Fitting a nanobody to an OsmC family protein from Rheinheimera pacifica

The site considered here poses a mixed chemical problem. It lies mostly on helices, where nonpolar side chains (isoleucine, methionine, proline) and a tyrosine sit among many lysines. A binder has to cover the greasy patches, which favor nonpolar contact, while also satisfying the positive charges around them, which favor acids. One side chain rarely does both jobs, so the question at each position is which job it has.

The target is an OsmC family protein, a family associated with bacterial defence against oxidative stress. The binder is a nanobody, a single antibody domain that reaches its target mainly through three loops, CDR1, CDR2 and CDR3. All structures and binding outcomes below are computed by a model, not measured in the laboratory.

Target sequence: MGIELRKSDSGTFRQTIRIRQHTLYADIAESIGGNGSAPDPHDLYDASLAACKAITVMMYAKNKNIPLEYVDLDLERDGAQEAKGLYILKVKLKFFGKLTEPDKQKLAEIAGKCPIHKLMTHSETQIITEVI

Starting binder sequence: EVQLVESGGGLVQPGGSLRLSCAASGFTFSTYDMAWFRQAPGKEREFVAESDDKGKLDYGASVVGRFTMSRDDSKNTVYLQMNSLRAEDTAVYYCAAWDFEGYAFLLNYWGQGTLVTVSS

The two are predicted to dock like this:
Amino acid sequence: MGIELRKSDSGTFRQTIRIRQHTLYADIAESIGGNGSAPDPHDLYDASLAACKAITVMMYAKNKNIPLEYVDLDLERDGAQEAKGLYILKVKLKFFGKLTEPDKQKLAEIAGKCPIHKLMTHSETQIITEVI
Amino acid sequence: EVQLVESGGGLVQPGGSLRLSCAASGFTFSTYDMAWFRQAPGKEREFVAESDDKGKLDYGASVVGRFTMSRDDSKNTVYLQMNSLRAEDTAVYYCAAWDFEGYAFLLNYWGQGTLVTVSS
């Protein structure tokens, strides 16, 4: 149903995150007082976009019988102006398979239509926080 | 509920023409990519044509230059004009839509198909 975050180990900032039957971890870098033992929250945010793009193009290719075997994706963050509301994610895609150049062009266009891309760029997110 | 209903199939002679229609309902038509696929007996489903939400067209190699796809957002309908038909164009033709509007992962919708037979 939802995401549960519970502290289950002795790390100062390390968090255990459960999503249904799956377990993830978060931490912060040693340079700012953490243990560097897991991705930080920005890494998880960025990784959600990377996963979304890869899965979306794989599903599209399967539906069109495009012979895509797998996708490699590199994502570089430029957060230098994050405090001013500008957060830049630079994505480089490499497609593997017996693909034509038009196939690759189409797959790149489809990657831009993934749901997380739309959430990050075209939605108003409302966050309600309660103390219980 | 999403529905895609194809029509216009039938028997036609080689070299002839046929126009297929696909009426769509149950979603915001103008934001979907629409496509045609076909499946001949004993073969895998083959991509025929696609129109993205901005009207950009793409065609399968076997039909380029002979088939023309169009969409009419005011009627929630896509068309496939098939000219210079050949025996190998015999197949069940399916209308499909790619759901890129939602915030879930990609869902696709298919019609029940319309049979096109190209025979003397």
């Amino acid at each position: 149903m939802g995401i549960e975050l519970r502290k289950s180990d002795s790390g100062t900032f390390r968090q255990t995150i459960r999503i249904r039957q799956h377990t993830l971890y978060a931490d912060i870098a040693e340079s700012i007082g953490g243990n560097g033992s897991a991705p930080d929250p920005h890494d998880l945010y960025d990784a959600s976009l990377a996963a979304c793009k890869a899965i979306t193009v794989m599903m599209y290719a399967k539906n069109k019988n495009i012979p895509l075997e797998y996708v490699d994706l590199d994502l570089e963050r430029d957060g230098a102006q994050e405090a001013k509301g500008l957060y830049i994610l630079k994505v480089k895609l490499k497609f593997f398979g017996k693909l034509t150049e038009p196939d690759k062009q189409k797959l790149a266009e489809i990657a831009g239509k993934c749901p997380i891309h739309k959430l990050m760029t075209h939605s108003e997110t409302q966050i309600i926080t309660e103390v219980i | 509920e999403v529905q895609l209903v194809e029509s216009g199939g039938g028997l036609v002679q080689p070299g002839g023409s046929l126009r297929l229609s696909c009426a769509a309902s149950g979603f915001t038509f103008s934001t979907y990519d629409m496509a045609w696929f076909r499946q001949a007996p004993g073969k895998e489903r083959e991509f025929v044509a696609e129109s993205d939400d901005k009207g950009k067209l793409d065609y399968g190699a076997s039909v380029v230059g002979r088939f023309t796809m169009s969409r009419d957002d005011s009627k929630n309908t896509v068309y496939l004009q098939m000219n210079s038909l050949r025996a190998e164009d015999t197949a069940v033709y399916y209308c499909a839509a790619w759901d890129f509007e939602g915030y879930a992962f990609l869902l696709n919708y298919w019609g029940q198909g319309t049979l096109v037979t190209v025979s003397s």

Residues are numbered sequentially along each chain, not by an antibody scheme. For the starting binder, the model cannot settle on a reliable placement against the target, so its contacts are unknown. Each candidate is built on the parent sequence, the best one so far.

1. The first candidate makes three changes in CDR3: F100W/G102D/L106I. In the binder, F100W/G102D/L106I is expected to leave affinity for the target intact, and the parent sequence stays as it was. No dependable contacts are available before or after. Trp100 keeps an aromatic ring and Ile106 stays nonpolar, which may be why little is lost; Asp102 adds a negative charge with no visible effect.

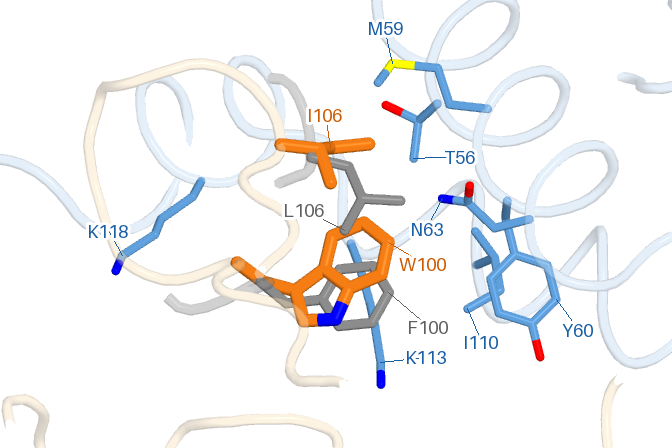
Close-up of F100W and L106I, with the old side chains gray, the new ones orange and the target's Thr56, Met59, Tyr60, Asn63, Ile110, Lys113 and Lys118 blue. Dashes in these pictures mark polar contacts in a single prediction; the text goes by what most predictions agree on, which may be fewer bonds.

2. This candidate combines a CDR2 change with two in CDR3: E50D/A104V/N108G. The E50D/A104V/N108G mutant should bind the target less avidly than the parent sequence, so none of the changes is kept. Asp50 keeps the acid on a shorter side chain, Val104 is bulkier than alanine, and Gly108 has no side chain at all. With the placement still uncertain, the loss cannot be assigned to any one of them.

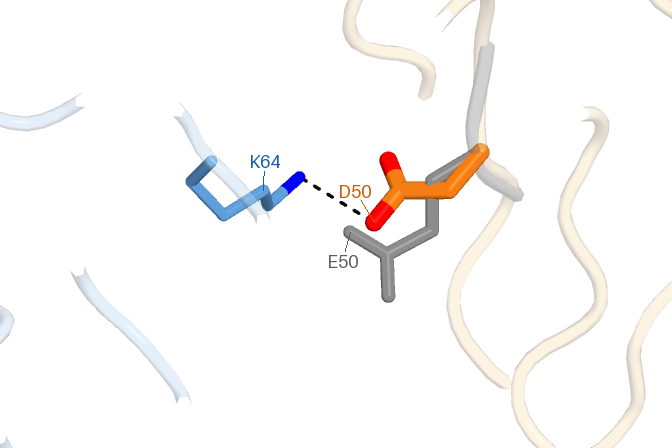
Close-up of E50D, with the old binder laid onto the new pose and the target's Lys64 drawn.

3. Here a single CDR3 residue changes: F105L. The model predicts that F105L leaves the hold of the binder on the target, versus the parent sequence, as it was. Phe105 remains in the parent. One nonpolar side chain replaces another, which plausibly accounts for the small effect, though no trustworthy contacts exist to confirm it.

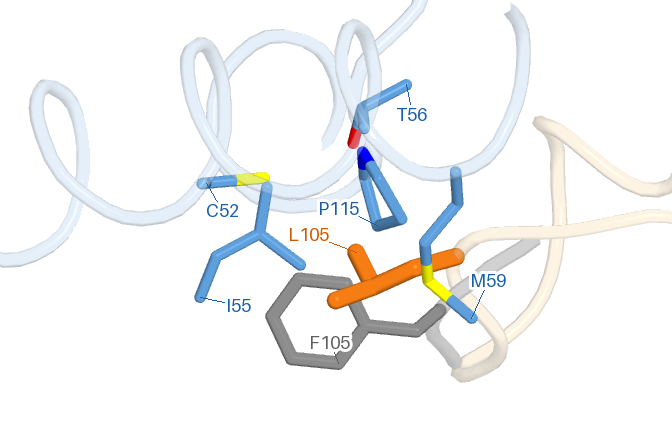
Close-up of F105L, with the target's Cys52, Ile55, Thr56, Met59 and Pro115 drawn.

4. Position 100 in CDR3 returns, this time alone: F100L. Under F100L, predicted binding to the target is worse, and Phe100 stays. Leucine is nonpolar but has no ring, so the inference is that aromaticity matters here. That agrees with the first candidate, where tryptophan was tolerated. The contacts themselves are still unresolved.

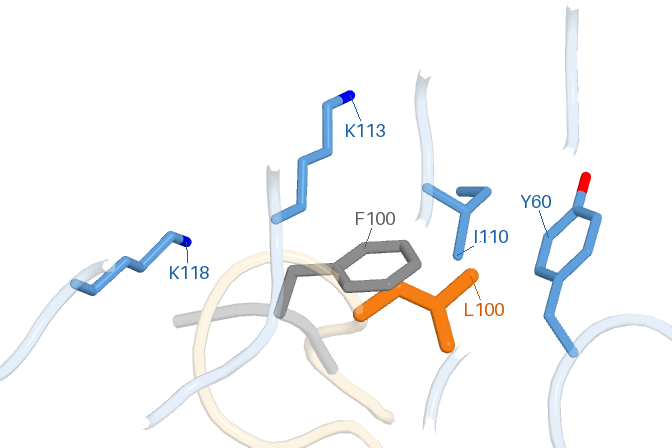
Close-up of F100L, with the target's Tyr60, Ile110, Lys113 and Lys118 drawn.

5. The next candidate changes one CDR2 residue: E50L. Our calculations indicate that E50L disfavors complex formation with the target, and Glu50 is retained. The change removes a negative charge from a binder facing a lysine-rich surface, a likely reason for the loss. It remains an inference, because neither version is placed reliably.

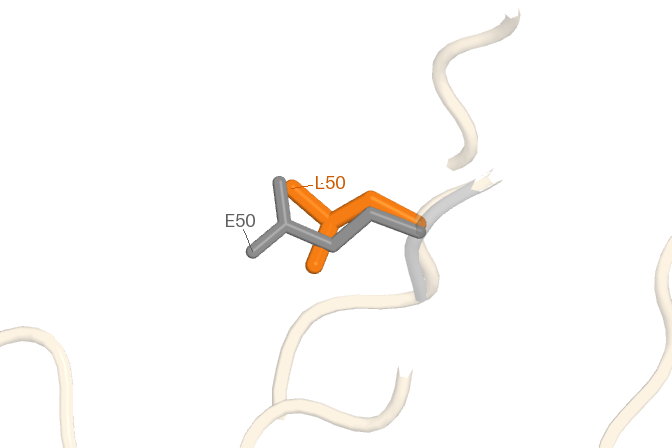
Close-up of E50L, with the old binder laid onto the new pose and no target residue near enough to be drawn.

6. Three changes come together across CDR2 and CDR3: E50R/F100A/A104S. In the binder, E50R/F100A/A104S is expected to lower affinity for the target, and the parent sequence is unchanged. Arg50 reverses a charge, Ala100 strips away the ring, and Ser104 adds a small polar group. The first two fit the losses seen with E50L and F100L, but this candidate cannot separate the three, and its contacts are not resolved.

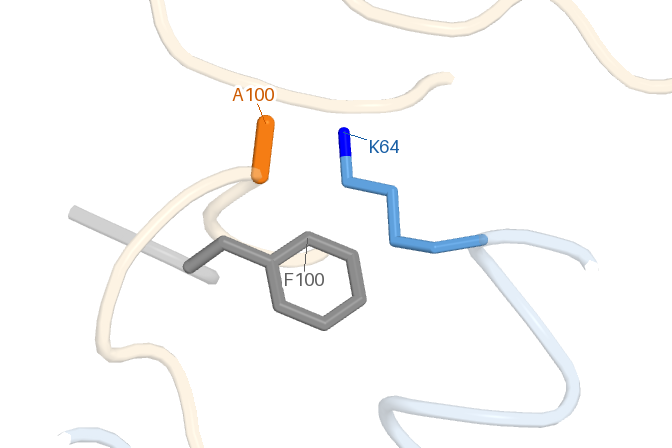
Close-up of F100A, with the old binder laid onto the new pose and the target's Lys64 drawn.

7. A light CDR3 change follows: Y103F. The Y103F mutant should bind the target just as the parent sequence does, and Tyr103 is kept. Phenylalanine differs from tyrosine only by the missing hydroxyl, so that hydroxyl probably does no essential work. The model gives no firm contacts for either residue.

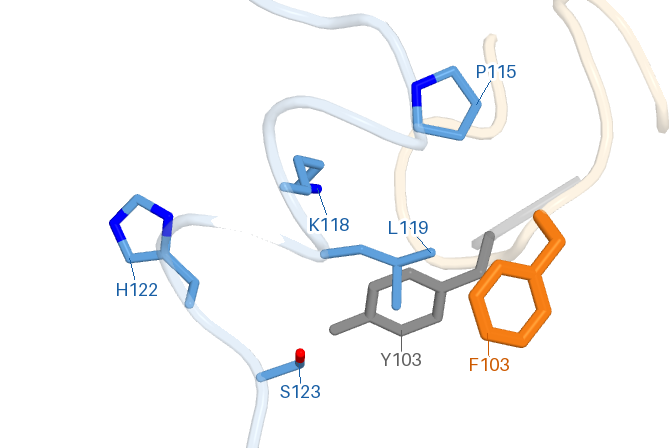
Close-up of Y103F, with the target's Pro115, Lys118, Leu119, His122 and Ser123 drawn.

8. The same change reappears with two others in CDR3: F100K/Y103F/F105Q. The model predicts that F100K/Y103F/F105Q leaves the hold of the binder on the target, versus the parent sequence, looser, and all three are dropped. Since Y103F alone was neutral, suspicion falls on Lys100 and Gln105, which replace nonpolar rings with a charged and a polar side chain. Which matters more is unknown, and no reliable contacts help decide.

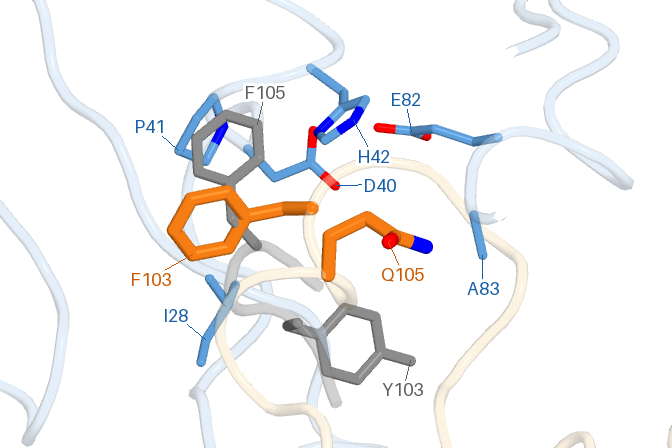
Close-up of Y103F and F105Q, with the old binder laid onto the new pose and the target's Ile28, Asp40, Pro41, His42, Glu82 and Ala83 drawn.

9. Attention moves to CDR1 with one change: D33F. Under D33F, predicted binding to the target is better, and Phe33 joins the parent sequence. Asp33 had no dependable contacts, whereas Phe33 is placed against the target's Tyr60, Ile110 and Lys113. A large aromatic side chain offers far more nonpolar surface than an aspartate, which probably helps at this patch.

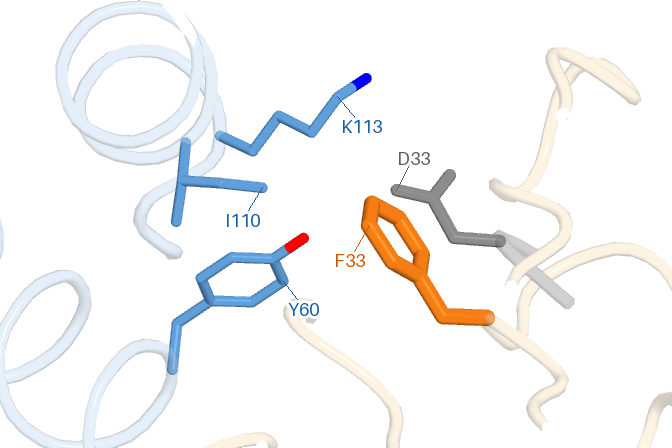
Close-up of D33F, with the target's Tyr60, Ile110 and Lys113 drawn.

10. With Phe33 in place, three CDR3 residues change at once: D99L/Y103R/N108S. Our calculations indicate that D99L/Y103R/N108S favors complex formation with the target, and all three are carried forward. The contacts do not readily explain this. Residue 99 touches nothing steadily before or after, Arg103 comes near the target's Arg20, a like charge, and Ser108 only grazes the target's Asn63, where Asn108 had hydrogen-bonded. Elsewhere, the binder's Phe100 now also packs against the target's Thr56. No single change can claim the gain.

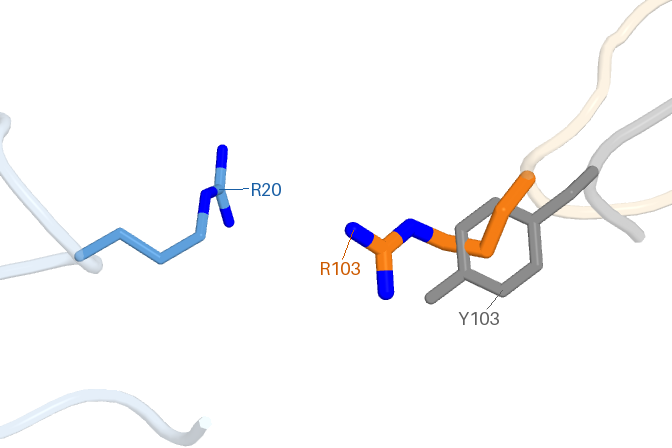
Close-up of Y103R, with the target's Arg20 drawn.

11. A single CDR3 change tests a nonpolar position: L106E. In the binder, L106E is expected to lower affinity for the target, so Leu106 stays. Leu106 rests against the target's Met59, Tyr60 and Asn63, while Glu106 makes no lasting contact. The binder's Glu101 gains a salt bridge with the target's Lys118, and Arg103 no longer sits near Arg20, yet the prediction still falls. A charged side chain probably suits this largely nonpolar contact poorly.

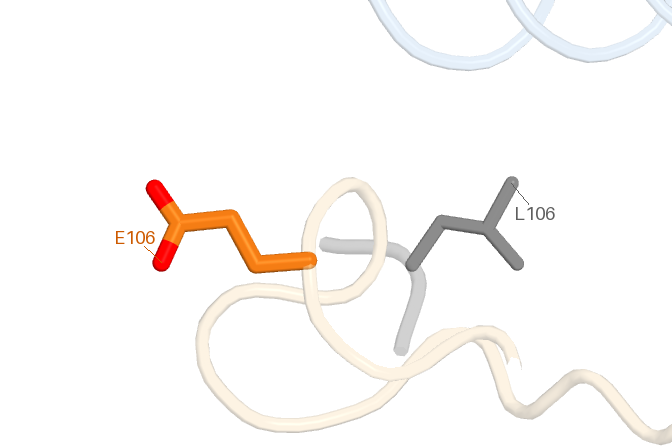
Close-up of L106E, with the old binder laid onto the new pose and no target residue near enough to be drawn.

12. Next comes a neighboring CDR3 residue: A104D. The A104D mutant should bind the target just as the parent sequence does, and Ala104 remains. Both alanine and aspartate make only marginal contact with the target's Met59. With so little interface at stake, an added charge may simply go unnoticed.

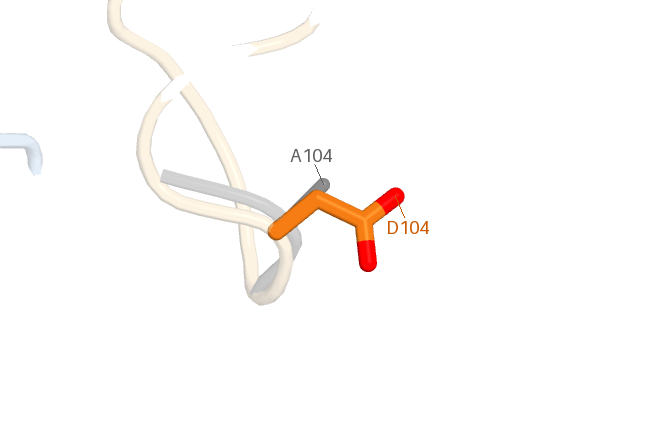
Close-up of A104D, with no target residue near enough to be drawn.

13. This candidate reverses a charge in CDR2: D58R. The model predicts that D58R leaves the hold of the binder on the target, versus the parent sequence, much looser, and Asp58 is kept. Asp58 forms a salt bridge with the target's Lys64. Arginine cannot replace that attraction and would tend to repel the lysine, a reasonable explanation for the large loss. The model no longer places the binder dependably.

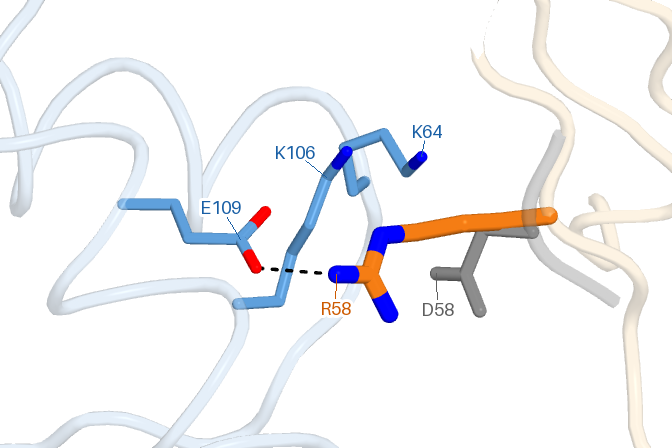
Close-up of D58R, with the target's Lys64, Lys106 and Glu109 drawn.

14. Position 58 changes again, alongside two CDR3 residues: D58G/F100R/S108T. Under D58G/F100R/S108T, predicted binding to the target is far worse, and the parent sequence stands. Before the changes, Asp58 bridges to the target's Lys64, Phe100 packs against Thr56, Tyr60, Ile110 and Lys113, and Ser108 merely brushes Asn63. Afterwards no placement is reliable. Losing an acid and an aromatic ring plausibly hurts, but the shares cannot be divided.

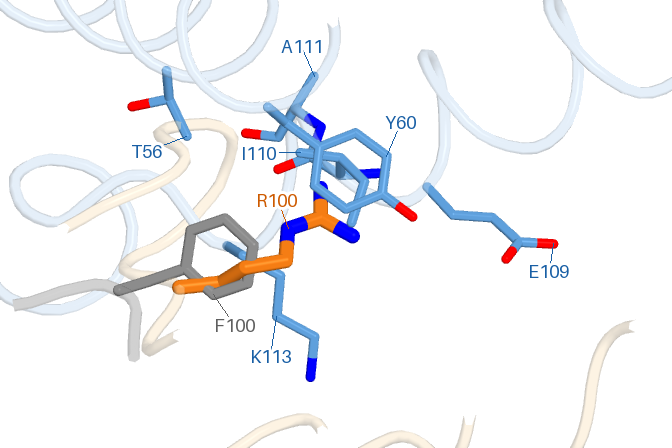
Close-up of F100R, with the variant laid onto the earlier design's pose and the target's Thr56, Tyr60, Glu109, Ile110, Ala111 and Lys113 drawn.

15. A change seen before is now made in a different parent sequence: F105L. Our calculations indicate that F105L strongly favors complex formation with the target, and Leu105 is carried forward. Phe105 packs against the target's Cys52, Ile55, Met59 and Pro115; Leu105 keeps only Ile55 and Pro115. The binder's Glu50 gains packing on Lys64, while Trp98 loses its contact with Tyr60. This mixed exchange does not explain so large a gain. The same change was neutral in the starting sequence, so its value appears to depend on context.

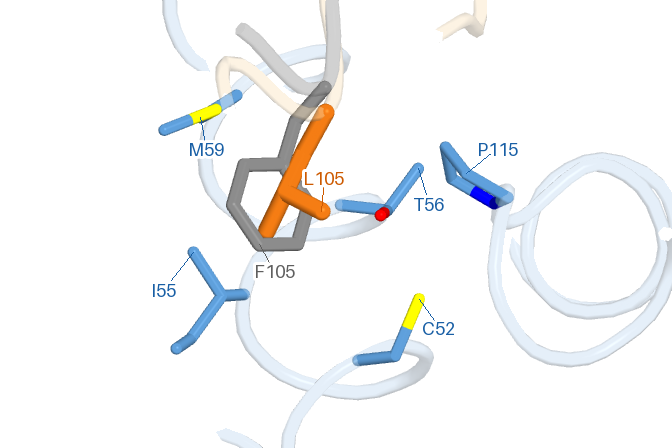
Close-up of F105L, with the target's Cys52, Ile55, Thr56, Met59 and Pro115 drawn.

16. Three CDR3 changes arrive together: F100I/G102Y/S108H. In the binder, F100I/G102Y/S108H is expected to lower affinity for the target greatly, and none is kept. Ile100 still packs against the target's Thr56, Ile110 and Lys113 but loses Tyr60 and the hydrogen bond from the backbone of residue 100 to Lys118. Tyr102 gains packing on Pro115 and Ile116, His108 loses the faint touch on Asn63, and the binder's Glu50 no longer packs on Lys64. A new salt bridge from the binder's Asp52 to Lys113 does not compensate. The missing ring at 100 may contribute, but the changes are not separable.

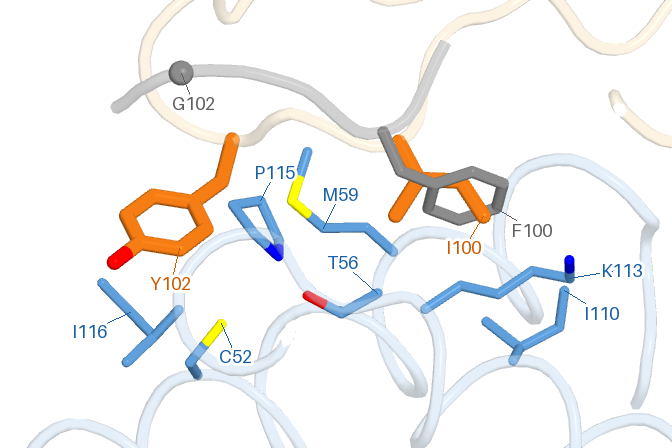
Close-up of F100I and G102Y, with the target's Cys52, Thr56, Met59, Ile110, Lys113, Pro115 and Ile116 drawn.

17. One CDR2 acid is exchanged for another: D53E. The D53E mutant should bind the target just as the parent sequence does, so Asp53 stays. Both acids form a salt bridge with the target's Lys113, which probably explains the neutrality. The binder's Asp58 also gains packing on Lys106, without visible benefit.

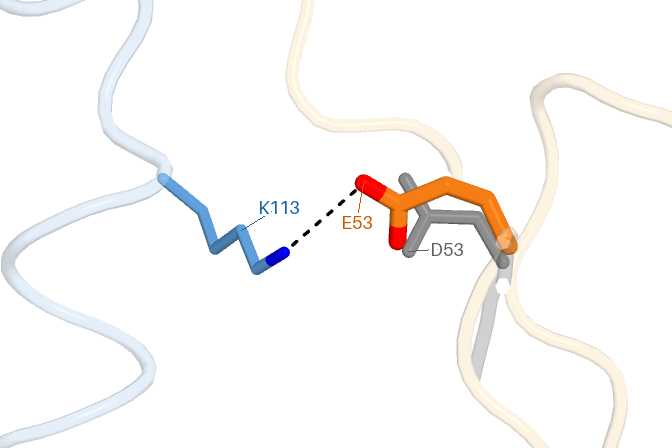
Close-up of D53E, with the target's Lys113 drawn.

The overall best is therefore the parent sequence carrying D33F, D99L, Y103R, N108S and F105L. It is predicted to bind far better than the starting binder, with moderate confidence in the modelled interface.

Final binder sequence: EVQLVESGGGLVQPGGSLRLSCAASGFTFSTYFMAWFRQAPGKEREFVAESDDKGKLDYGASVVGRFTMSRDDSKNTVYLQMNSLRAEDTAVYYCAAWLFEGRALLLSYWGQGTLVTVSS

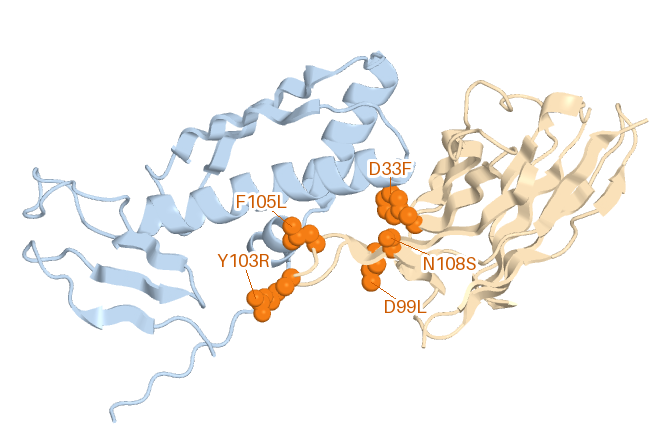
The whole final complex, with the target pale blue, the binder pale orange and the side chains that differ from the start shown as orange spheres.

What this target wants from a binder

The predictions favor a nonpolar center with acids around it. In the binder, positions 33 and 100 carry the aromatic part, both packing against the target's Tyr60, Ile110 and Lys113. Phenylalanine at 33 is supported by a change made alone. At 100, leucine alone is predicted to weaken binding, and alanine, lysine, arginine and isoleucine all appear in losing combinations; tryptophan looks tolerable, though it was tried only in company.

Position 106 favors a nonpolar side chain against Met59 and Tyr60, and glutamate there is best avoided. Position 105, facing Ile55 and Pro115, favors leucine in the final context, but that preference was absent in the starting sequence.

The lysines call for acids in CDR2. Glu50 is modelled in salt bridges with Lys64 and Lys106, Asp53 with Lys113, and Asp58 with Lys64. Leucine at 50 and arginine at 58 are each predicted to hurt on their own, whereas position 53 accepts either acid. The binder's Lys56 pairs with the target's Glu109, a sensible match that no candidate tests.

Some lessons stay open. Leu99, Arg103 and Ser108 entered together, so their separate worth is unknown, and Arg103 sits near the like-charged Arg20. Position 104 makes little contact and tolerates aspartate. Overall, the predictions favor keeping rings and nonpolar side chains on the greasy patch, keeping acids near the lysines, and avoiding exchanges between those two roles.